Sequence variation in a minibinder against a PepSY domain-containing protein

The target was a PepSY domain-containing protein from Alteromonadales, and the sequence used may represent only one of its domains. The modelled binding site spanned helices, loops and part of a strand, with aromatic and aliphatic side chains lying among charged ones.

Target sequence: MKNLMVMLFIGLMLNMGTALAHGAHGKISEKQAIQVAIKATQKLTFKDFGFNVGKLDESWESLTTEDFKLYAAQVSRYIISASNKADNKTIYFLMTMSGEVLKVNQEAKF

Starting design, a helical minibinder of 74 residues: SAAVLDAFLKKKNIRKLKRLIKKREEGKLPPGIDAKLDKVKRALFGPDGNLNASDGSVTDSEEQDILDYMDSLD

Computed backbone of the complex, before any changes:
Amino acid sequence: MKNLMVMLFIGLMLNMGTALAHGAHGKISEKQAIQVAIKATQKLTFKDFGFNVGKLDESWESLTTEDFKLYAAQVSRYIISASNKADNKTIYFLMTMSGEVLKVNQEAKF
Amino acid sequence: SAAVLDAFLKKKNIRKLKRLIKKREEGKLPPGIDAKLDKVKRALFGPDGNLNASDGSVTDSEEQDILDYMDSLD
């Protein structure tokens, strides 16, 4: 426990230094949440991460910022939609206020 | 850094990175490139289904070496 806490703190300072500073201020912006979803969509084209949407096909590689929207902001969550015009499908990201993706579904129900 | 990892997720590099990962699975990468690509993969994808991974252990030099190698295979 104690050694794990020290390693986590060092990792946060080195790898997520800006996140520690932002954690003192509460939450990421809508723009930042959209950037997280953009990167997550790209990662989902490489492999299945265990979310309901599975692995996304290569048509999802071409999405741009305009394909993403803040679908809803809840008390402690962002929901970001990503719309793929090539197949008329939409996926939904459930995120914490710090930008951690919790679920990715084909419906905005979590 | 986060900016380094963003380069790999750009449209122009995504398919090159996918080809490089497949080449690694086939055992066809030089050991130096293999080790660096492993670092990039862990930073992007985590050990097991970690979409939220942001391991910043990849240096700018290591990133550039992988980007250069990907370009050399075209």

All structures and binding outcomes described here were computed rather than measured. In each round, a script applied one or more mutations to the incumbent, meaning the best binder so far, and they were carried forward only if the variant ranked higher.

1. S54H altered a binder loop residue that had no stable contact with the target. Once it was in the sequence, predicted affinity was higher, and the variant became the incumbent. The histidine made no stable contact either, so the interface contacts did not explain the gain.

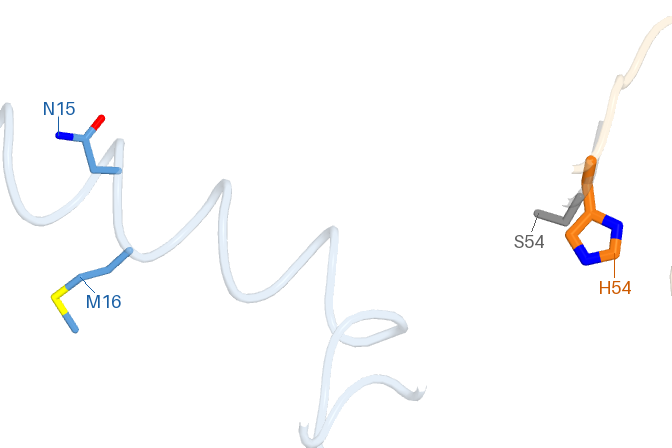
S54H with target N15 and M16, showing the old side chain in gray, the new one in orange and the target residues in blue. Dashes in these pictures mark polar contacts in a single prediction; some don't hold up in repeat predictions, and the text doesn't count them.

2. L51Y replaced a loop leucine that lay against target A40, K43, F49, F51 and V101 and made a backbone hydrogen bond to K43. Predicted binding fell sharply, and the incumbent stood. The variant could not be placed reliably on the target, but tyrosine may have been too bulky or polar for this largely hydrophobic pocket.

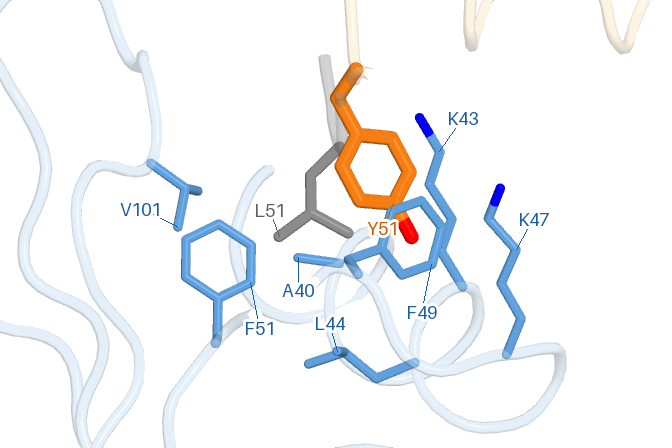
L51Y laid onto the earlier pose, with target A40, K43, F49, F51 and V101.

3. A2S and L5I changed two first-helix residues without stable target contacts, while L17F changed a second-helix leucine resting on target F46. By the prediction, the combination was a large loss for binding, and it was discarded. Binder F17 still met F46, I5 grazed target K39, and S2 stayed clear. The larger ring may have crowded F46, although no single mutation could be blamed.

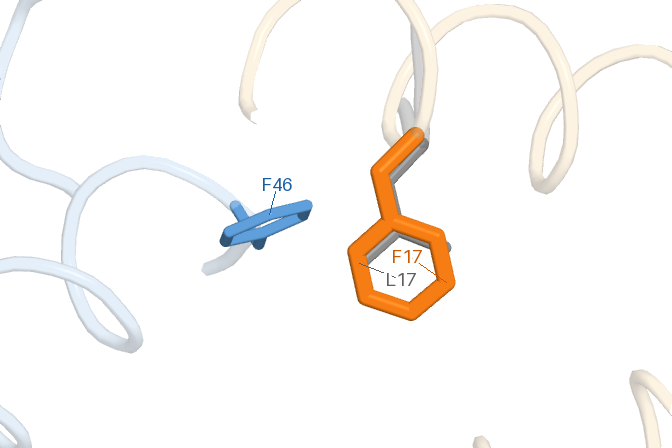
L17F beside target F46, with the old binder laid onto the new pose.

4. I14V shortened a second-helix residue touching target F46 and E61, and S61A changed a fourth-helix residue outside the interface. With both, the binder was predicted to grip the target about as well as before, and neither was kept. V14 retained both partners and added target Q42, while binder K11 reached target S62. The additional contacts brought no evident net benefit.

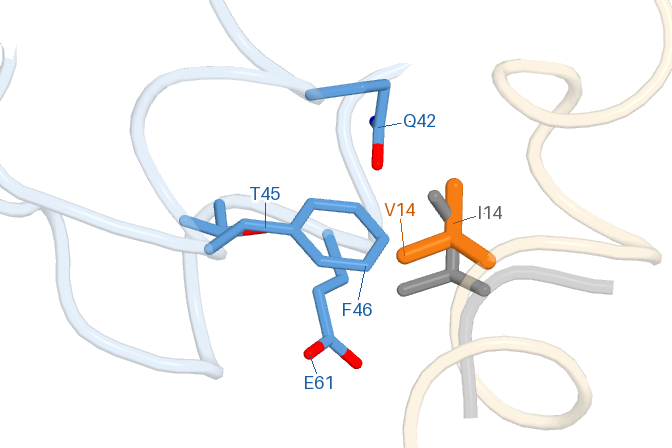
I14V with target Q42, T45, F46 and E61.

5. R15K replaced a second-helix arginine that formed salt bridges with target E58 and E61, and G56E changed a loop glycine with no lasting contact. The pair rendered the binder neither more nor less potent in predicted binding, so the incumbent remained. Lysine preserved both bridges, suggesting that either positive side chain could serve, and binder E56 found no stable partner.

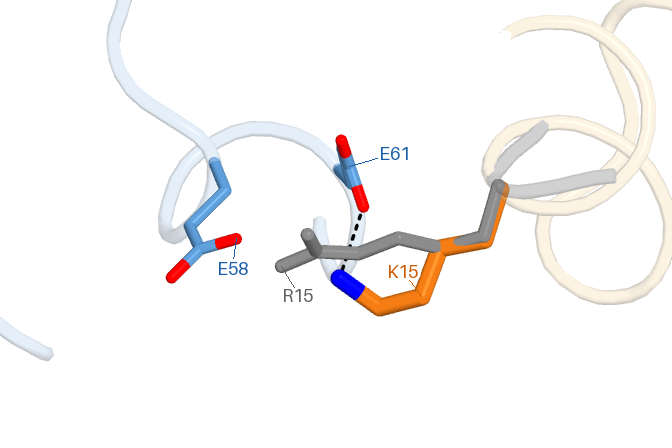
R15K with target E58 and E61, the old binder laid onto the new pose.

6. F45V removed a third-helix ring lying against target K43 and F46, while L51I changed the branching of the pocket leucine. With these in the sequence, expected affinity was lower, and both were dropped. I51 kept the leucine's contacts and added target L44, whereas V45 touched target F46 and K47 but not K43. Binder G46 gained a backbone hydrogen bond to K47, and binder R15 lost its bridge to target E58. Reduced aromatic packing was a plausible cause, but the two mutations were not separated.

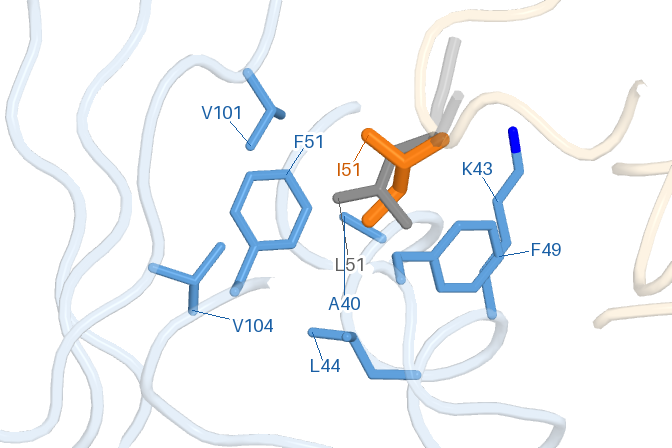
L51I with target A40, K43, L44, F49, F51, V101 and V104.

7. F45Y added a hydroxyl to the same ring beside target K43 and F46. Modelled binding went down steeply, and phenylalanine was retained. The tyrosine contacted target F46, K47 and F49 but, like the valine, lost K43, and binder D6 no longer packed against target K39. A hydroxyl is costly to bury without a partner, and it may have displaced the ring.

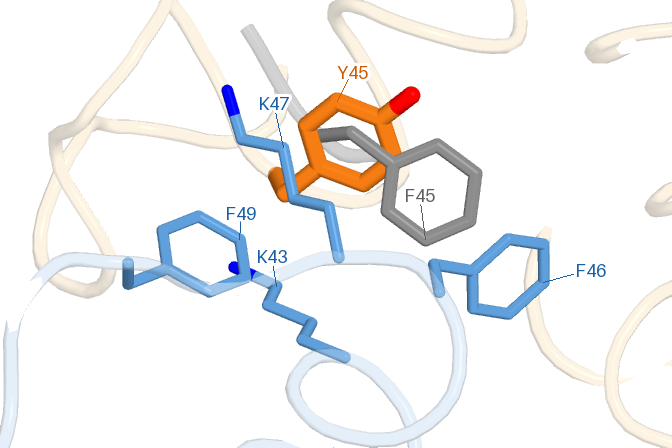
F45Y with target K43, F46, K47 and F49.

8. R15Y, L17I and L44Y altered, respectively, the arginine bridging target E58 and E61, a leucine on target F46, and a third-helix residue whose backbone bonded to target K43. Together they amounted to a large predicted loss for binding and were rejected. No dependable pose emerged, so the effects of lost charge, altered branching and added bulk could not be distinguished.

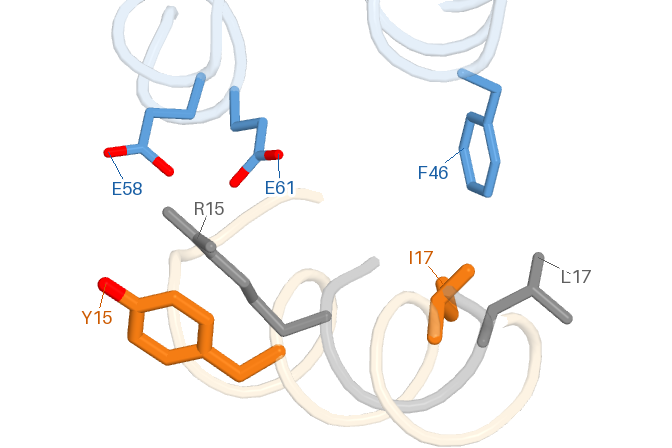
R15Y and L17I laid onto the earlier pose, with target F46, E58 and E61.

9. D6L removed a first-helix aspartate salt-bridged to target K39, and L51Y again replaced the pocket leucine. This binder was predicted to grip the target less well, leaving the incumbent in place. In a shifted pose, L6 touched target I10 and K39 without the bridge, and Y51 occupied the pocket without the backbone bond to K43. Binder K11 and F45 gained contacts with target S62 and K47, respectively. The loss was milder than with L51Y alone, perhaps because D6L allowed the binder to settle differently around the tyrosine.

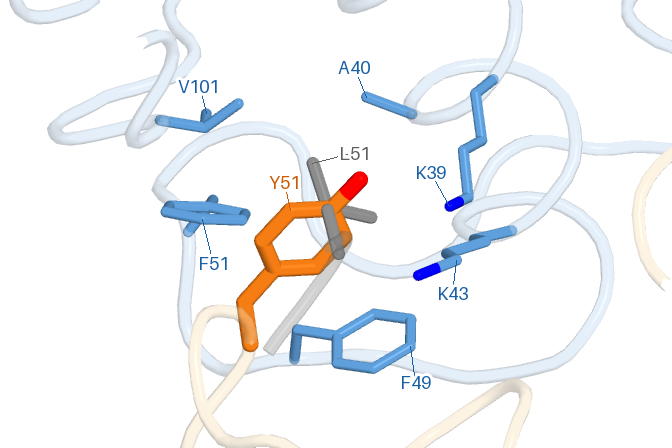
L51Y with target K39, A40, K43, F49, F51 and V101, the old binder laid onto the new pose.

10. I14V, at the position touching target F46 and E61, was paired with I66V, at a fourth-helix position without stable contact. The pair rendered the binder more potent in predicted binding and joined H54 in the new incumbent. V14 again added target Q42, while V66 remained outside the interface. Since I14V had brought no gain alongside S61A, the Q42 contact alone was an insufficient explanation.

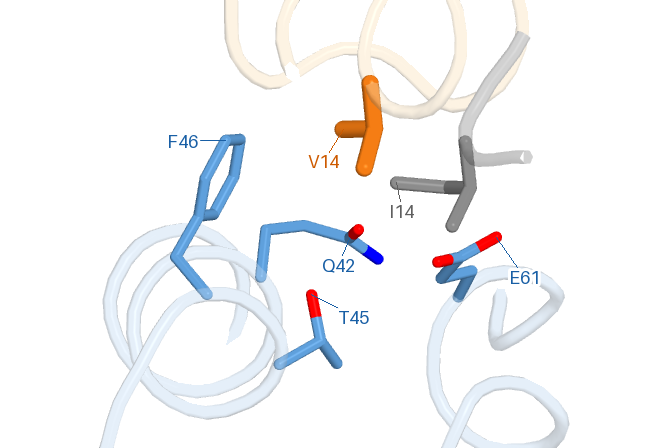
I14V among target Q42, T45, F46 and E61.

11. V14L enlarged the valine now seated against target Q42, F46 and E61. Once leucine was in place, computed affinity was lower, and valine stayed. The partners were the same but the pose moved, suggesting that the longer, differently branched side chain fitted only by displacing the binder.

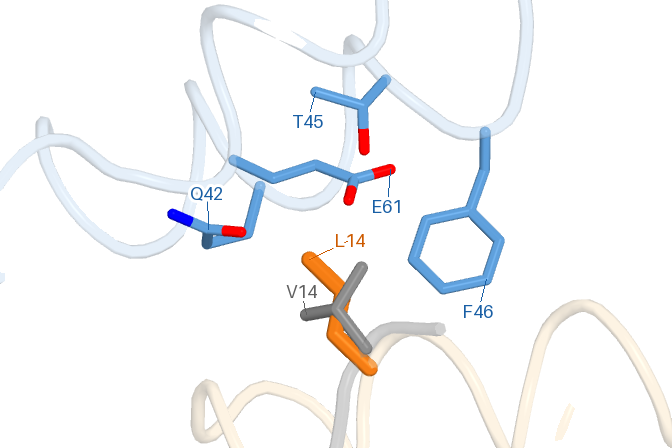
V14L with target Q42, T45, F46 and E61.

12. V14I and H54S restored two starting residues, one facing target Q42, F46 and E61 and the other lacking a stable partner. Predicted binding went down, and the incumbent was unchanged. Neither position changed its contacts, which therefore offered no explanation. The result agreed with the preference for H54 in round 1 but did not isolate position 14.

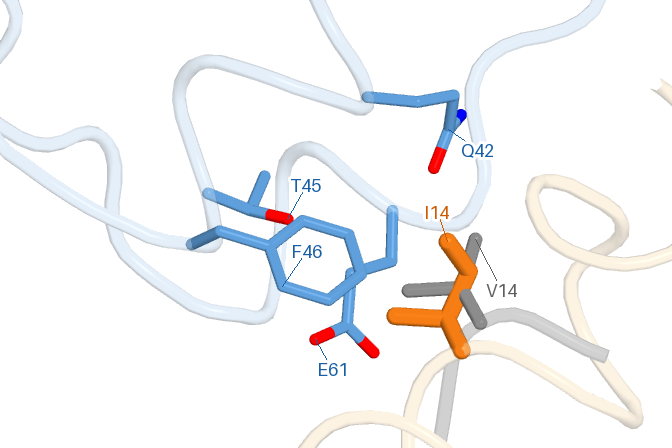
V14I with target Q42, T45, F46 and E61.

13. R15K was applied alone to an arginine that, in this incumbent, bridged only to target E61. As modelled, it made essentially no difference to binding and was not adopted. Lysine bridged to both E58 and E61, so the extra salt bridge was apparently worth little, as is common where water competes for charged groups.

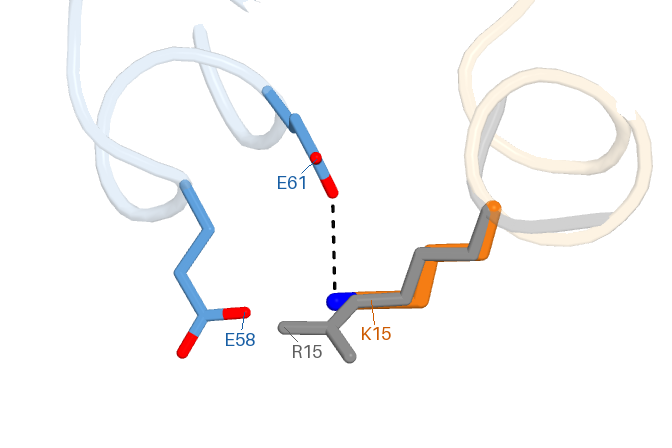
R15K with target E58 and E61.

14. K18M, F45Y and G49M came together. Binder K18 had hydrogen-bonded to target T45, including its backbone, packed against T45 and F46, and bridged to E61. Binder F45 had lain against target K43, F46 and F49, and loop residue G49 had brushed target K47 and F49. The variant was predicted to grip the target far less well and was set aside. It had no reliable pose. F45Y had already been damaging alone, and methionine's inability to make the lysine's polar bonds may have added to the loss.

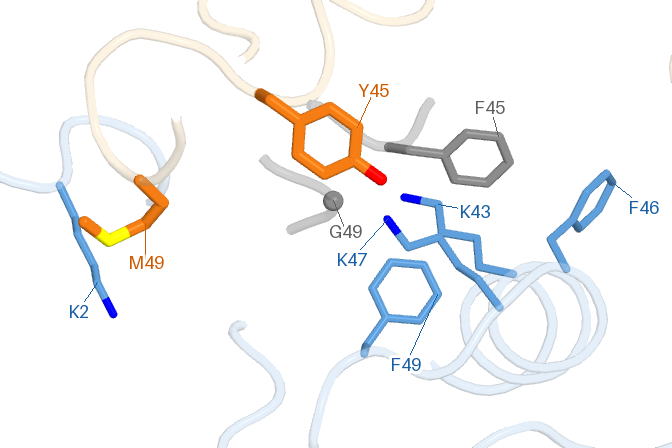
F45Y and G49M laid onto the earlier pose, with target K43, F46, K47 and F49.

15. V14M lengthened the residue facing target Q42, F46 and E61, and L51W put tryptophan in place of the pocket leucine. They rendered the binder much less potent in predicted binding, and neither was retained. M14 kept its partners and W51 added target L44, but the pose shifted and the backbone bond to K43 disappeared. Binder N52 lost its hydrogen bond to the backbone of target V101, and binder D6 and L9 lost packing against target K39 and K43, respectively. The added bulk probably pushed the binder out of register.

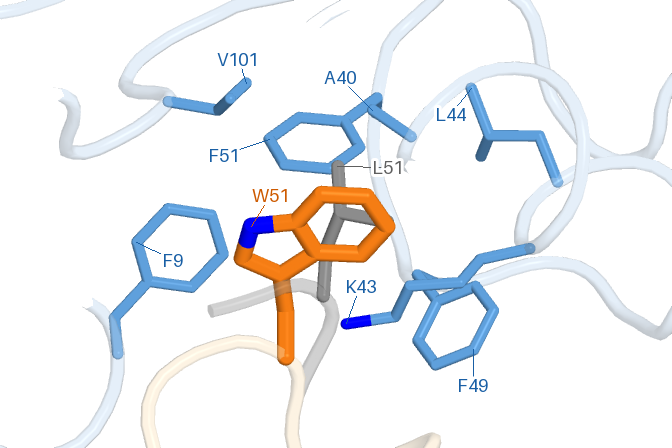
L51W with target A40, K43, L44, F49, F51 and V101.

16. L17M and I21V changed two residues one helical turn apart, both resting on target F46. With them in the sequence, predicted affinity was far lower, and the incumbent held. M17 still reached F46, but V21 had no lasting contact. Thinner hydrophobic cover over that ring was a likely cause, though methionine's flexibility may also have mattered.

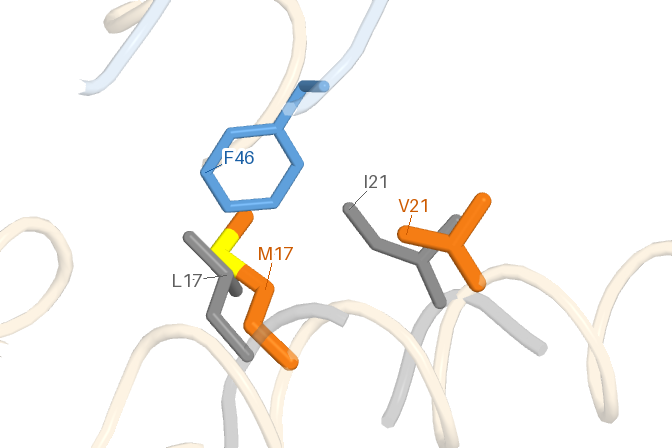
L17M and I21V with target F46.

17. K11T shortened a second-helix lysine touching target S62, and V14R placed a charge at the position facing target Q42, F46 and E61. In the computation this was a large loss for binding, and both were discarded. No trustworthy pose was obtained. Arginine was plausibly too long and polar for a space where even leucine was disfavored, although K11T could have contributed.

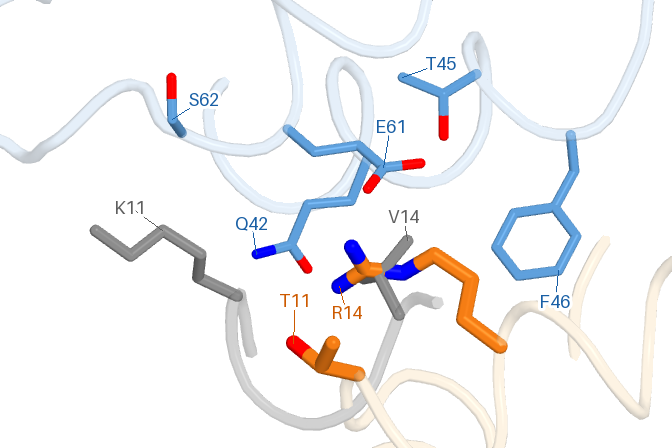
V14R and K11T laid onto the earlier pose, with target Q42, T45, F46, E61 and S62.

18. R15K, at the arginine bridging to target E61, was combined with R24S and E63A, in the second and fourth helices and both without stable contacts. Predicted binding went up, and all three entered the incumbent. K15 packed against E61 without a salt bridge, and binder K18 gained packing there too. Binder F45 gained packing and a backbone hydrogen bond with target K47, while binder L9 lost target K39. Because R15K alone had been neutral, the other mutations presumably contributed indirectly, as neither S24 nor A63 engaged the target.

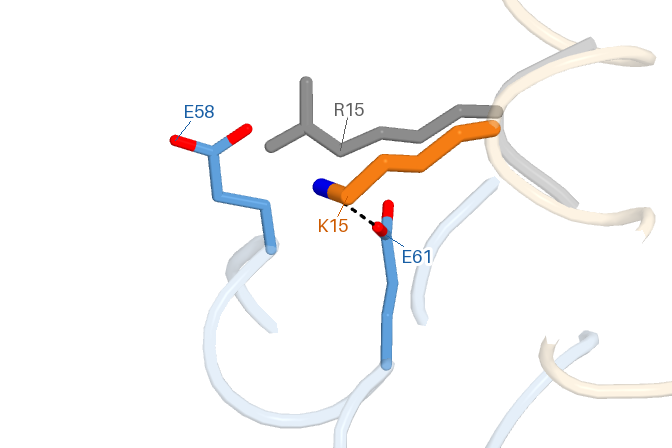
R15K beside target E58 and E61.

The best design overall came from round 18 and carried I14V, R15K, R24S, S54H, E63A and I66V. Its predicted binding was far better than that of the starting design, and its interface was modelled with confidence.

Final sequence: SAAVLDAFLKKKNVKKLKRLIKKSEEGKLPPGIDAKLDKVKRALFGPDGNLNAHDGSVTDSEAQDVLDYMDSLD

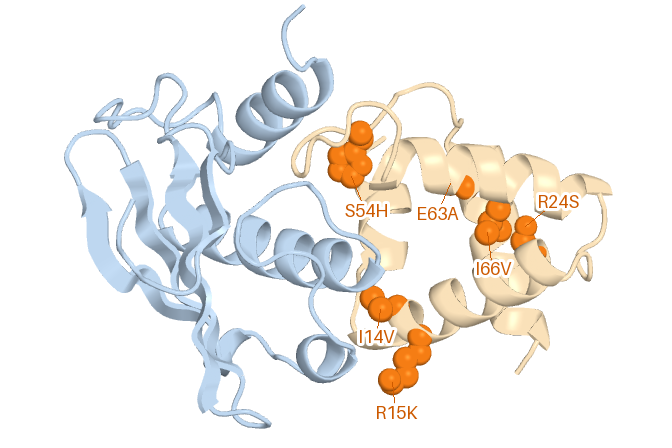
The final complex, with the target in pale blue, the binder in pale orange and the side chains that differ from the start as orange spheres.

The predictions favored a binder built around two hydrophobic features of the target. The first, target F46, was covered by binder V14, L17, I21 and F45. Position 14 was best served by a compact, beta-branched residue and position 45 by phenylalanine, while every variant altering L17 or I21 fared much worse, always with other mutations present. The second, the pocket of target A40, K43, L44, F49, F51 and V101, favored leucine at binder position 51, with hydrogen bonds from its backbone to K43 and from binder N52 to the backbone of V101.

Around these features, the favored designs kept binder K18 against target T45 and E61, binder D6 paired with target K39, and either lysine or arginine at position 15. Every improving round also changed a residue without stable target contact, so such positions merited variation. The changes to avoid, according to the predictions, were large aromatics at position 51, a ring hydroxyl at 45, longer or charged side chains at 14, and combinations that thinned the packing around target F46.